# Mutating a minibinder against a deaminase domain protein

The starting design is a helical, 63-residue minibinder that rests its first and third helices against the target, a CMP/dCMP-type deaminase domain-containing protein.

Target sequence: MNDQGKQFLKLAIEQAKKSVEQGGFPAGAVIVKDGKIVSKAVSIGFIHNDPSGHAETAAIREACKSLKTVNLEDAVMYESIECCVMCFSVAYWAGVSKIVYACKKTPEMVAKHYYEGTTNNLTLNNENNRQIELVFASEFEQESLKVIQDWESQGGFNKK

Starting binder: MKRLPFEEIKEIANKLADKYGPERVLRIAEALKELEEANGRPNRLYFYLTVAYIAEKRIRAEQ

In silico complex, binder last:
Amino acid sequence: MNDQGKQFLKLAIEQAKKSVEQGGFPAGAVIVKDGKIVSKAVSIGFIHNDPSGHAETAAIREACKSLKTVNLEDAVMYESIECCVMCFSVAYWAGVSKIVYACKKTPEMVAKHYYEGTTNNLTLNNENNRQIELVFASEFEQESLKVIQDWESQGGFNKK
Amino acid sequence: MKRLPFEEIKEIANKLADKYGPERVLRIAEALKELEEANGRPNRLYFYLTVAYIAEKRIRAEQ
Repeated sequence: MNDQGKQFLKLAIEQAKKSVEQGGFPAGAVIVKDGKIVSKAVSIGFIHNDPSGHAETAAIREACKSLKTVNLEDAVMYESIECCVMCFSVAYWAGVSKIVYACKKTPEMVAKHYYEGTTNNLTLNNENNRQIELVFASEFEQESLKVIQDWESQGGFNKK
Repeated sequence: MKRLPFEEIKEIANKLADKYGPERVLRIAEALKELEEANGRPNRLYFYLTVAYIAEKRIRAEQ
């Protein structure tokens, strides 16, 4: 991953930090097309009473609104934590070409209800009619995990 | 098969890794995970996926 891609992924992790500051789940996403940031988003579902309001879905919606299209061909989504099934599928239908993520889904996260279940995005991707390029940026995992751990230490979903 | 809590599986996985070594446990757990996924047994899938996860963490911690 080149230096520009690393900068975009760091911005997604910063969105996760901002999400926590606003009382949301520590997830952040950045949509990039033609080397330009089209949208950035935090988790907004709790603000809007919208169970689909994950950072990834919010970022894709804003990118589509900004570009006045439902098709984000050649766009890259940078995300602080691996997609759930919903957000992966939204990226598919939006035509996103590539997803770069800083932190993998784990069975512990599934047990904590951060994800709906154990679906493997690589398996899902291989079964789809079109494949999204999936890139795990392992060098950023500890930075993204720290945001989650700090949020958990503040009470996580039970924070006042 | 009822889904065991994560912490119970973690305990089992650590005992297996102590007895057989985490590399062997990881290899076997990944094979059984794929079998249970193919057979549509989600609680068994979660069990072996979690055992593999714990074994992998132990391998990384020893490096």

All structures and outcomes here are computed predictions, not measurements, and real binding may differ.

The binder's F6, Y46, L49, T50 and Y53 gather around P107, which lies in a target helix. Y46 and L49 also reach T118 in a target loop, while the binder's E7 sits near the target's similarly charged E108. Each mutant is compared with the parent sequence, meaning the best design so far.

1. This mutant changes Y to L at position 46 and Y to H at position 53, both in helix 3. Y46 hydrogen-bonds to the backbone of target P107 and touches P107, V110 and T118; Y53 lies against target T106 and P107. Which word fits the predicted binding, stronger or weaker? Weaker. The binder can no longer be placed reliably, perhaps because one or both tyrosines help to seat it.

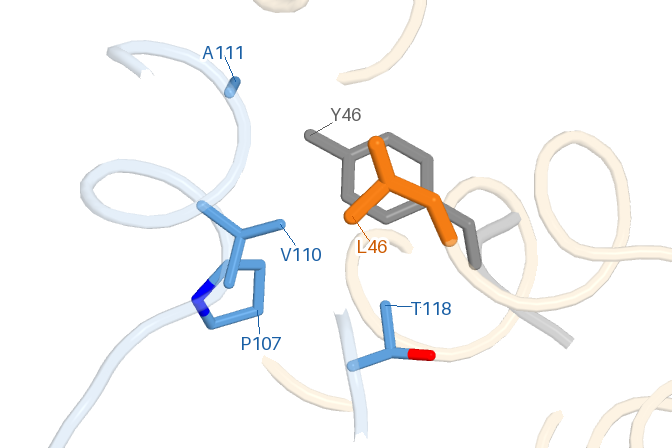
Y to L at position 46 beside target P107, V110, A111 and T118, with the old side chain gray, the new one orange and target residues blue. In every panel, a dashed line is a polar contact in that particular model; some don't hold up in repeat predictions, and the text doesn't count them.

2. Take T to I at position 50 with Y to F at position 53, where both original residues touch target P107. Would this help or hurt the modelled interaction? Hurt. No dependable arrangement emerges. Each mutation removes a hydroxyl, and isoleucine adds bulk, but these possible causes cannot be separated.

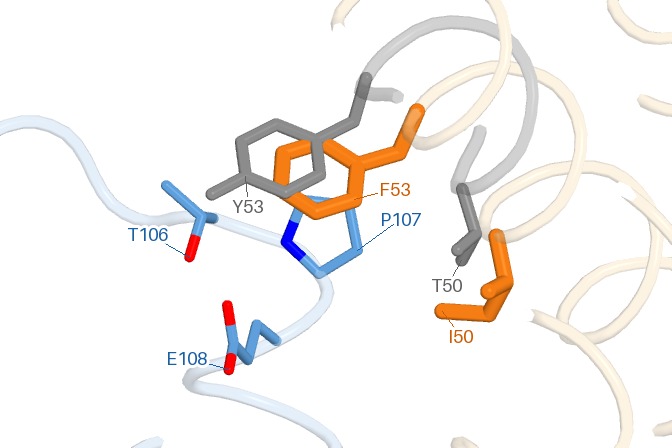
Y to F at position 53 and T to I at position 50, with target T106, P107 and E108.

3. The binder's L49, in helix 3, contacts target P107 and T118. Is binding expected to be weaker or stronger with L to I at position 49? Neither. I49 keeps T118 but loses P107, and the binder's Y46 loses target V110. A similar hydrophobic side chain seems tolerable, though it is not adopted.

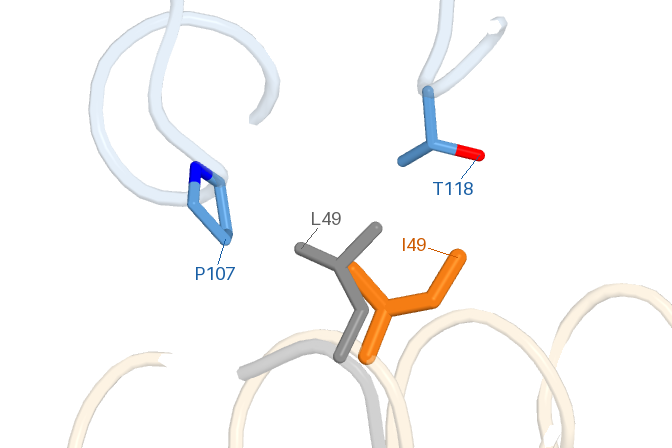
L to I at position 49, with target P107 and T118.

4. Now pair L to R at position 49 with K to E at position 57. L49 meets target P107 and T118, while K57, further along helix 3, has no consistent partner. Pick the word for the predicted binding: stronger or weaker? Weaker. The binder's placement becomes uncertain. A charge may suit the snug position 49 poorly, although the charge reversal at 57 could also matter.

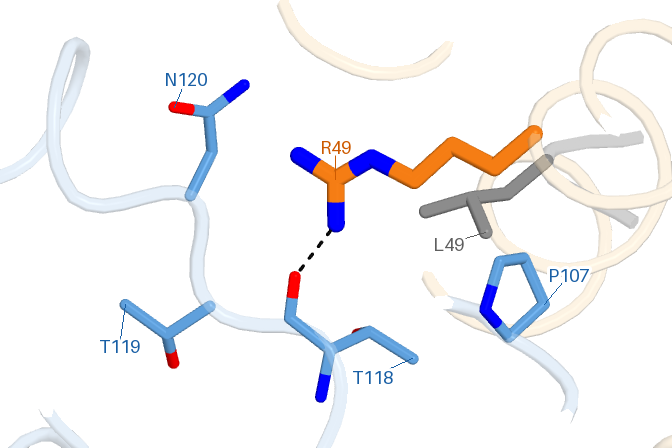
L to R at position 49, with target P107, T118, T119 and N120.

5. Changing Y to A at position 53 removes the ring that covers target T106 and P107. Would that help or hurt the computed interaction? Hurt. No convincing complex forms. Aromatic rings often stack well on proline, and alanine is probably too small to substitute.

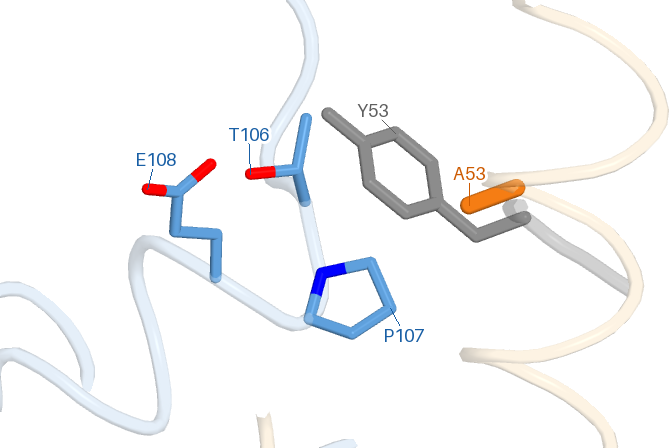
Y to A at position 53, with target T106, P107 and E108.

6. Consider L to V at position 49 with Y to I at position 53, replacing residues that together touch target T106, P107 and T118. Weaker or stronger in the prediction? Weaker. The binder finds no clear seat. These smaller, beta-branched residues may cover less surface or suit the helix less well, but neither can be blamed alone.

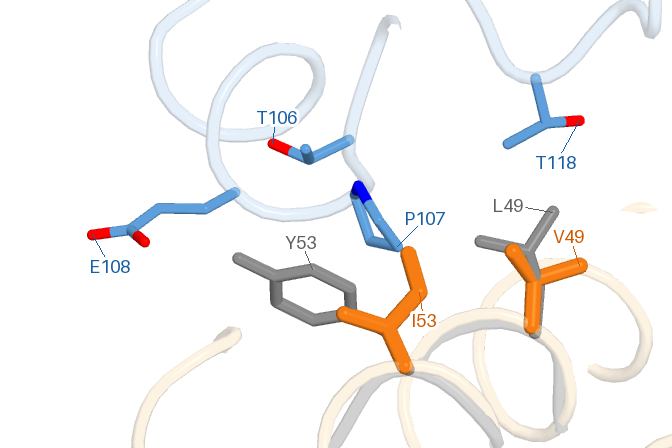
Y to I at position 53 and L to V at position 49, laid onto the parent's pose beside target T106, P107, E108 and T118.

7. This mutant combines Y to A at position 46 with T to V at position 50. Both old residues touch target P107, and Y46 also reaches V110 and T118. Is the pair expected to help or hurt binding? Hurt. The modelled placement is too doubtful to read. Losing Y46's ring and its hydrogen bond is a plausible cause, though valine may contribute.

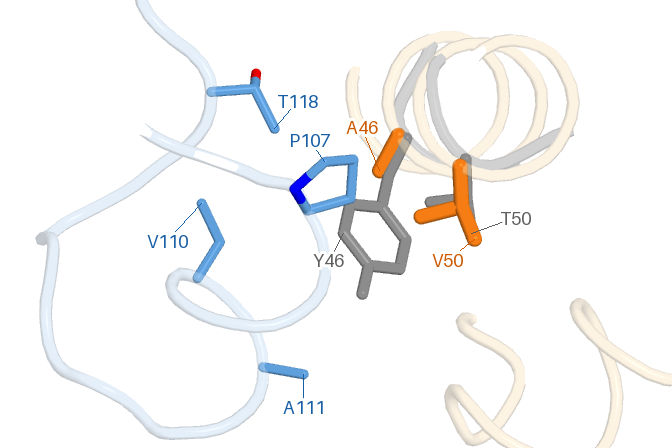
Y to A at position 46 and T to V at position 50, laid onto the parent's pose beside target P107, V110, A111 and T118.

8. The binder's R60, late in helix 3, makes no lasting contact with the target. With R to E at position 60, would the predicted interaction be helped or hurt? Neither, really. E60 also finds no partner, which probably explains why reversing the charge matters so little.

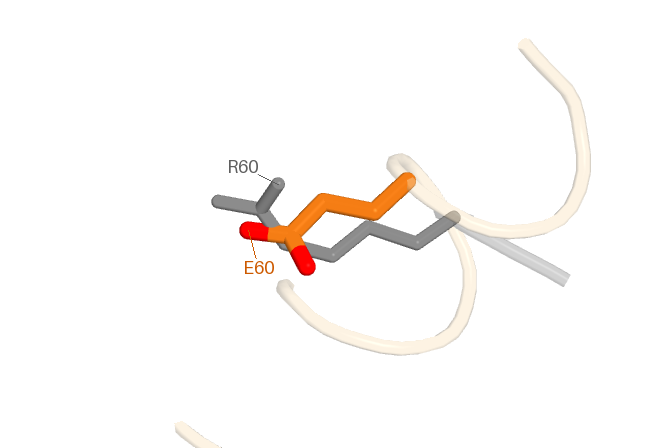
R to E at position 60, with no target residue near enough to draw.

9. In helix 3, the binder's L45 only grazes target T118. Weaker or stronger: modelled binding with L to E at position 45? Neither. E45 makes no regular contact, but leucine apparently offers little to lose.

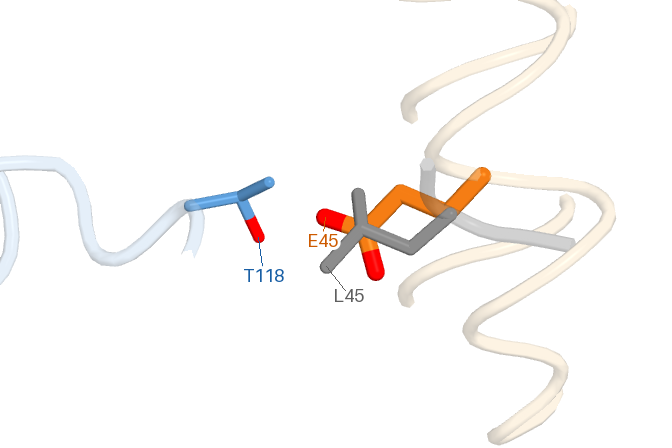
L to E at position 45, with target T118.

10. Changing T to S at position 50 trims a methyl group from a residue resting on target P107. Which describes the expected binding, stronger or weaker? Neither; about equal. S50 merely brushes P107, suggesting that the methyl is dispensable. The starting design is still the parent sequence.

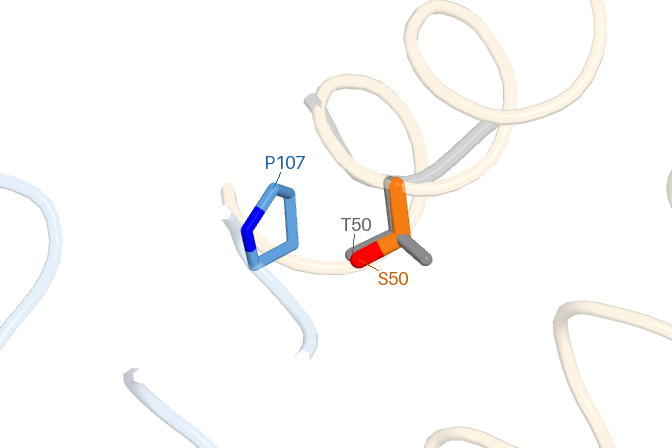
T to S at position 50, with target P107.

11. With L to Y at position 45, an aromatic ring replaces the leucine that skims target T118. Would this help or hurt the predicted interaction? Help. Y45 settles against T118. Elsewhere, the binder's E37 touches and hydrogen-bonds to target T123, its Y53 hydrogen-bonds to target E108, and its E7 is no longer near E108. The larger side chain may adjust how the whole binder sits. This mutant becomes the parent sequence.

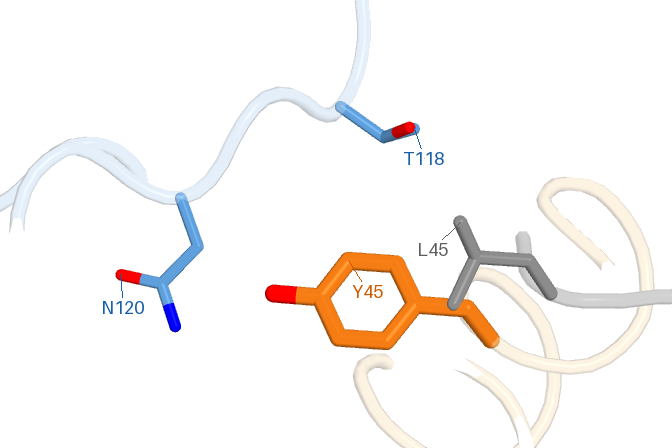
L to Y at position 45, with target T118 and N120.

12. In helix 2, take A to P at position 31 and E to D at position 37. A31 has no regular target contact, whereas E37 leans on and hydrogen-bonds to target T123. Is computed binding weaker or stronger? Stronger. D37 hydrogen-bonds to both N120 and T123 of the target, while P31 has no partner. The shorter acid may fit these polar residues better, but proline could also reshape the helix, so the credit is unresolved. Both mutations are carried forward.

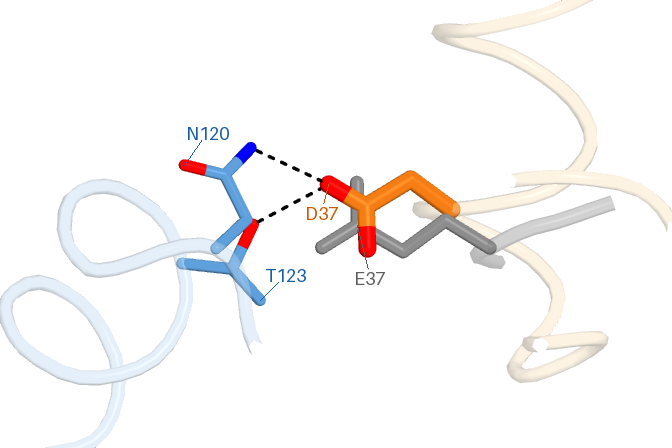
E to D at position 37, with target N120 and T123.

13. In the current parent sequence, L49 rests only on target P107. Choose the word for predicted binding after L to W at position 49: stronger or weaker? Stronger. W49 spreads across target K105, T106, P107, V110 and T118, and the binder's D37 now also nestles against target T123. The broad indole ring probably fills space that leucine and isoleucine leave open. W49 joins the parent sequence.

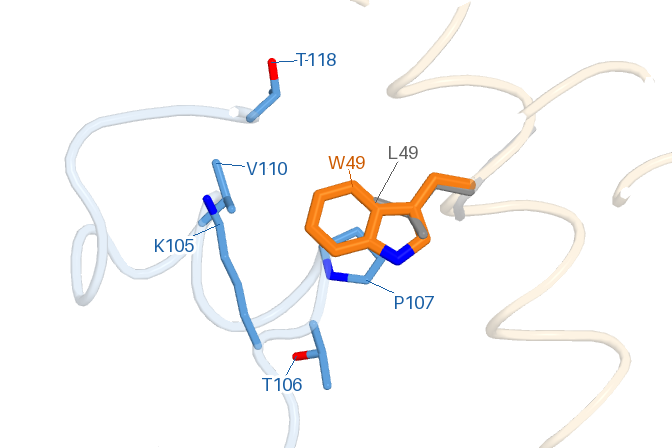
L to W at position 49, with target K105, T106, P107, V110 and T118.

14. Changing D to G at position 37 removes the side chain that hydrogen-bonds to target N120 and T123. Would that help or hurt the modelled interaction? Hurt. G37 holds neither residue. The missing bonds are the likely cause, and glycine may also loosen helix 2. D37 stays.

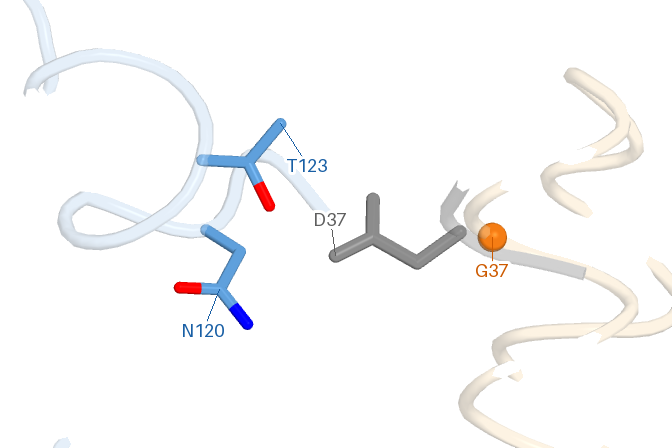
D to G at position 37, with target N120 and T123.

15. Combine Y to S at position 45 with R to E at position 60. Y45 presses against target T118, and R60 now lightly contacts target E141. Weaker or stronger, as predicted? Much weaker. Neither new residue keeps a contact, and the binder's D37 loses its hold on target N120 and T123. The earlier tolerance of E60 points toward serine, though this pair cannot settle the matter.

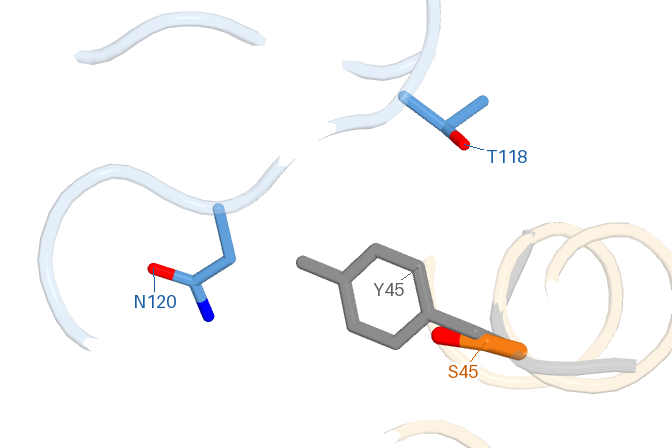
Y to S at position 45 in the double mutant, with target T118 and N120.

16. Now take Y to S at position 45 alone, removing the ring from target T118. Is expected binding stronger or weaker than for the parent sequence? Much weaker, so serine is enough to cause a large loss. S45 has no stable contact, and the binder's D37 lets go of target T123. Y45 seems to support that second contact, which could explain why replacing it costs far more than swapping the original leucine for glutamate.

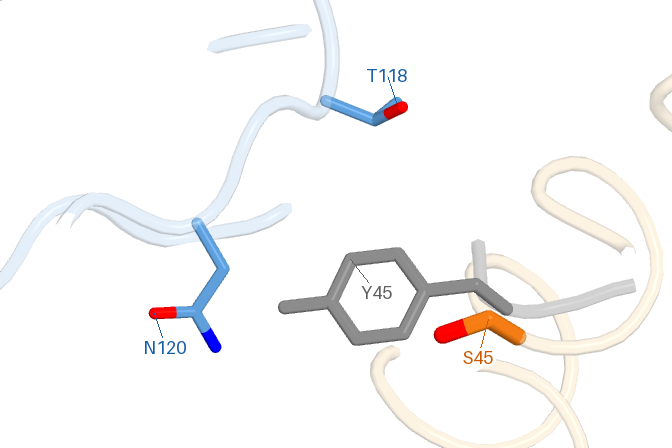
Y to S at position 45 alone, with target T118 and N120.

The best design overall is mutant 13, which carries P31, D37, Y45 and W49. It is predicted to bind far better than the starting design, with a confidently modelled interface.

Final binder: MKRLPFEEIKEIANKLADKYGPERVLRIAEPLKELEDANGRPNRYYFYWTVAYIAEKRIRAEQ

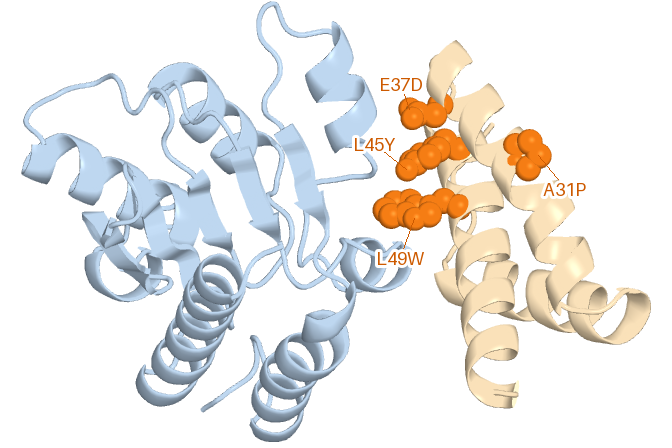
The whole final complex, with the target pale blue, the binder pale orange and side chains that differ from the start as orange spheres.

For this target, the predictions favor aromatic side chains around P107 and T118. On the binder, that means a broad tryptophan at 49 spanning both and a tyrosine at 45 against T118. Around them, the binder's Y46 hydrogen-bonds to the backbone of target P107, Y53 covers target T106 through E108 and hydrogen-bonds to E108, F6 meets target P107, E108 and A111, and R3 touches target T118. The predictions also favor a hydrogen-bonding acid at binder position 37 for target N120 and T123, although aspartate's advantage over glutamate appears only alongside P31. A small hydroxyl-bearing residue, T or S, serves at 50, and the charge at 60 makes little difference in the starting design.

The clearest things to avoid are serine at 45, glycine at 37 and alanine at 53, each of which weakens predicted binding by itself. Replacing Y46, making other substitutions for Y53, or putting R or V at 49 also looks risky, but that evidence comes only from paired mutations.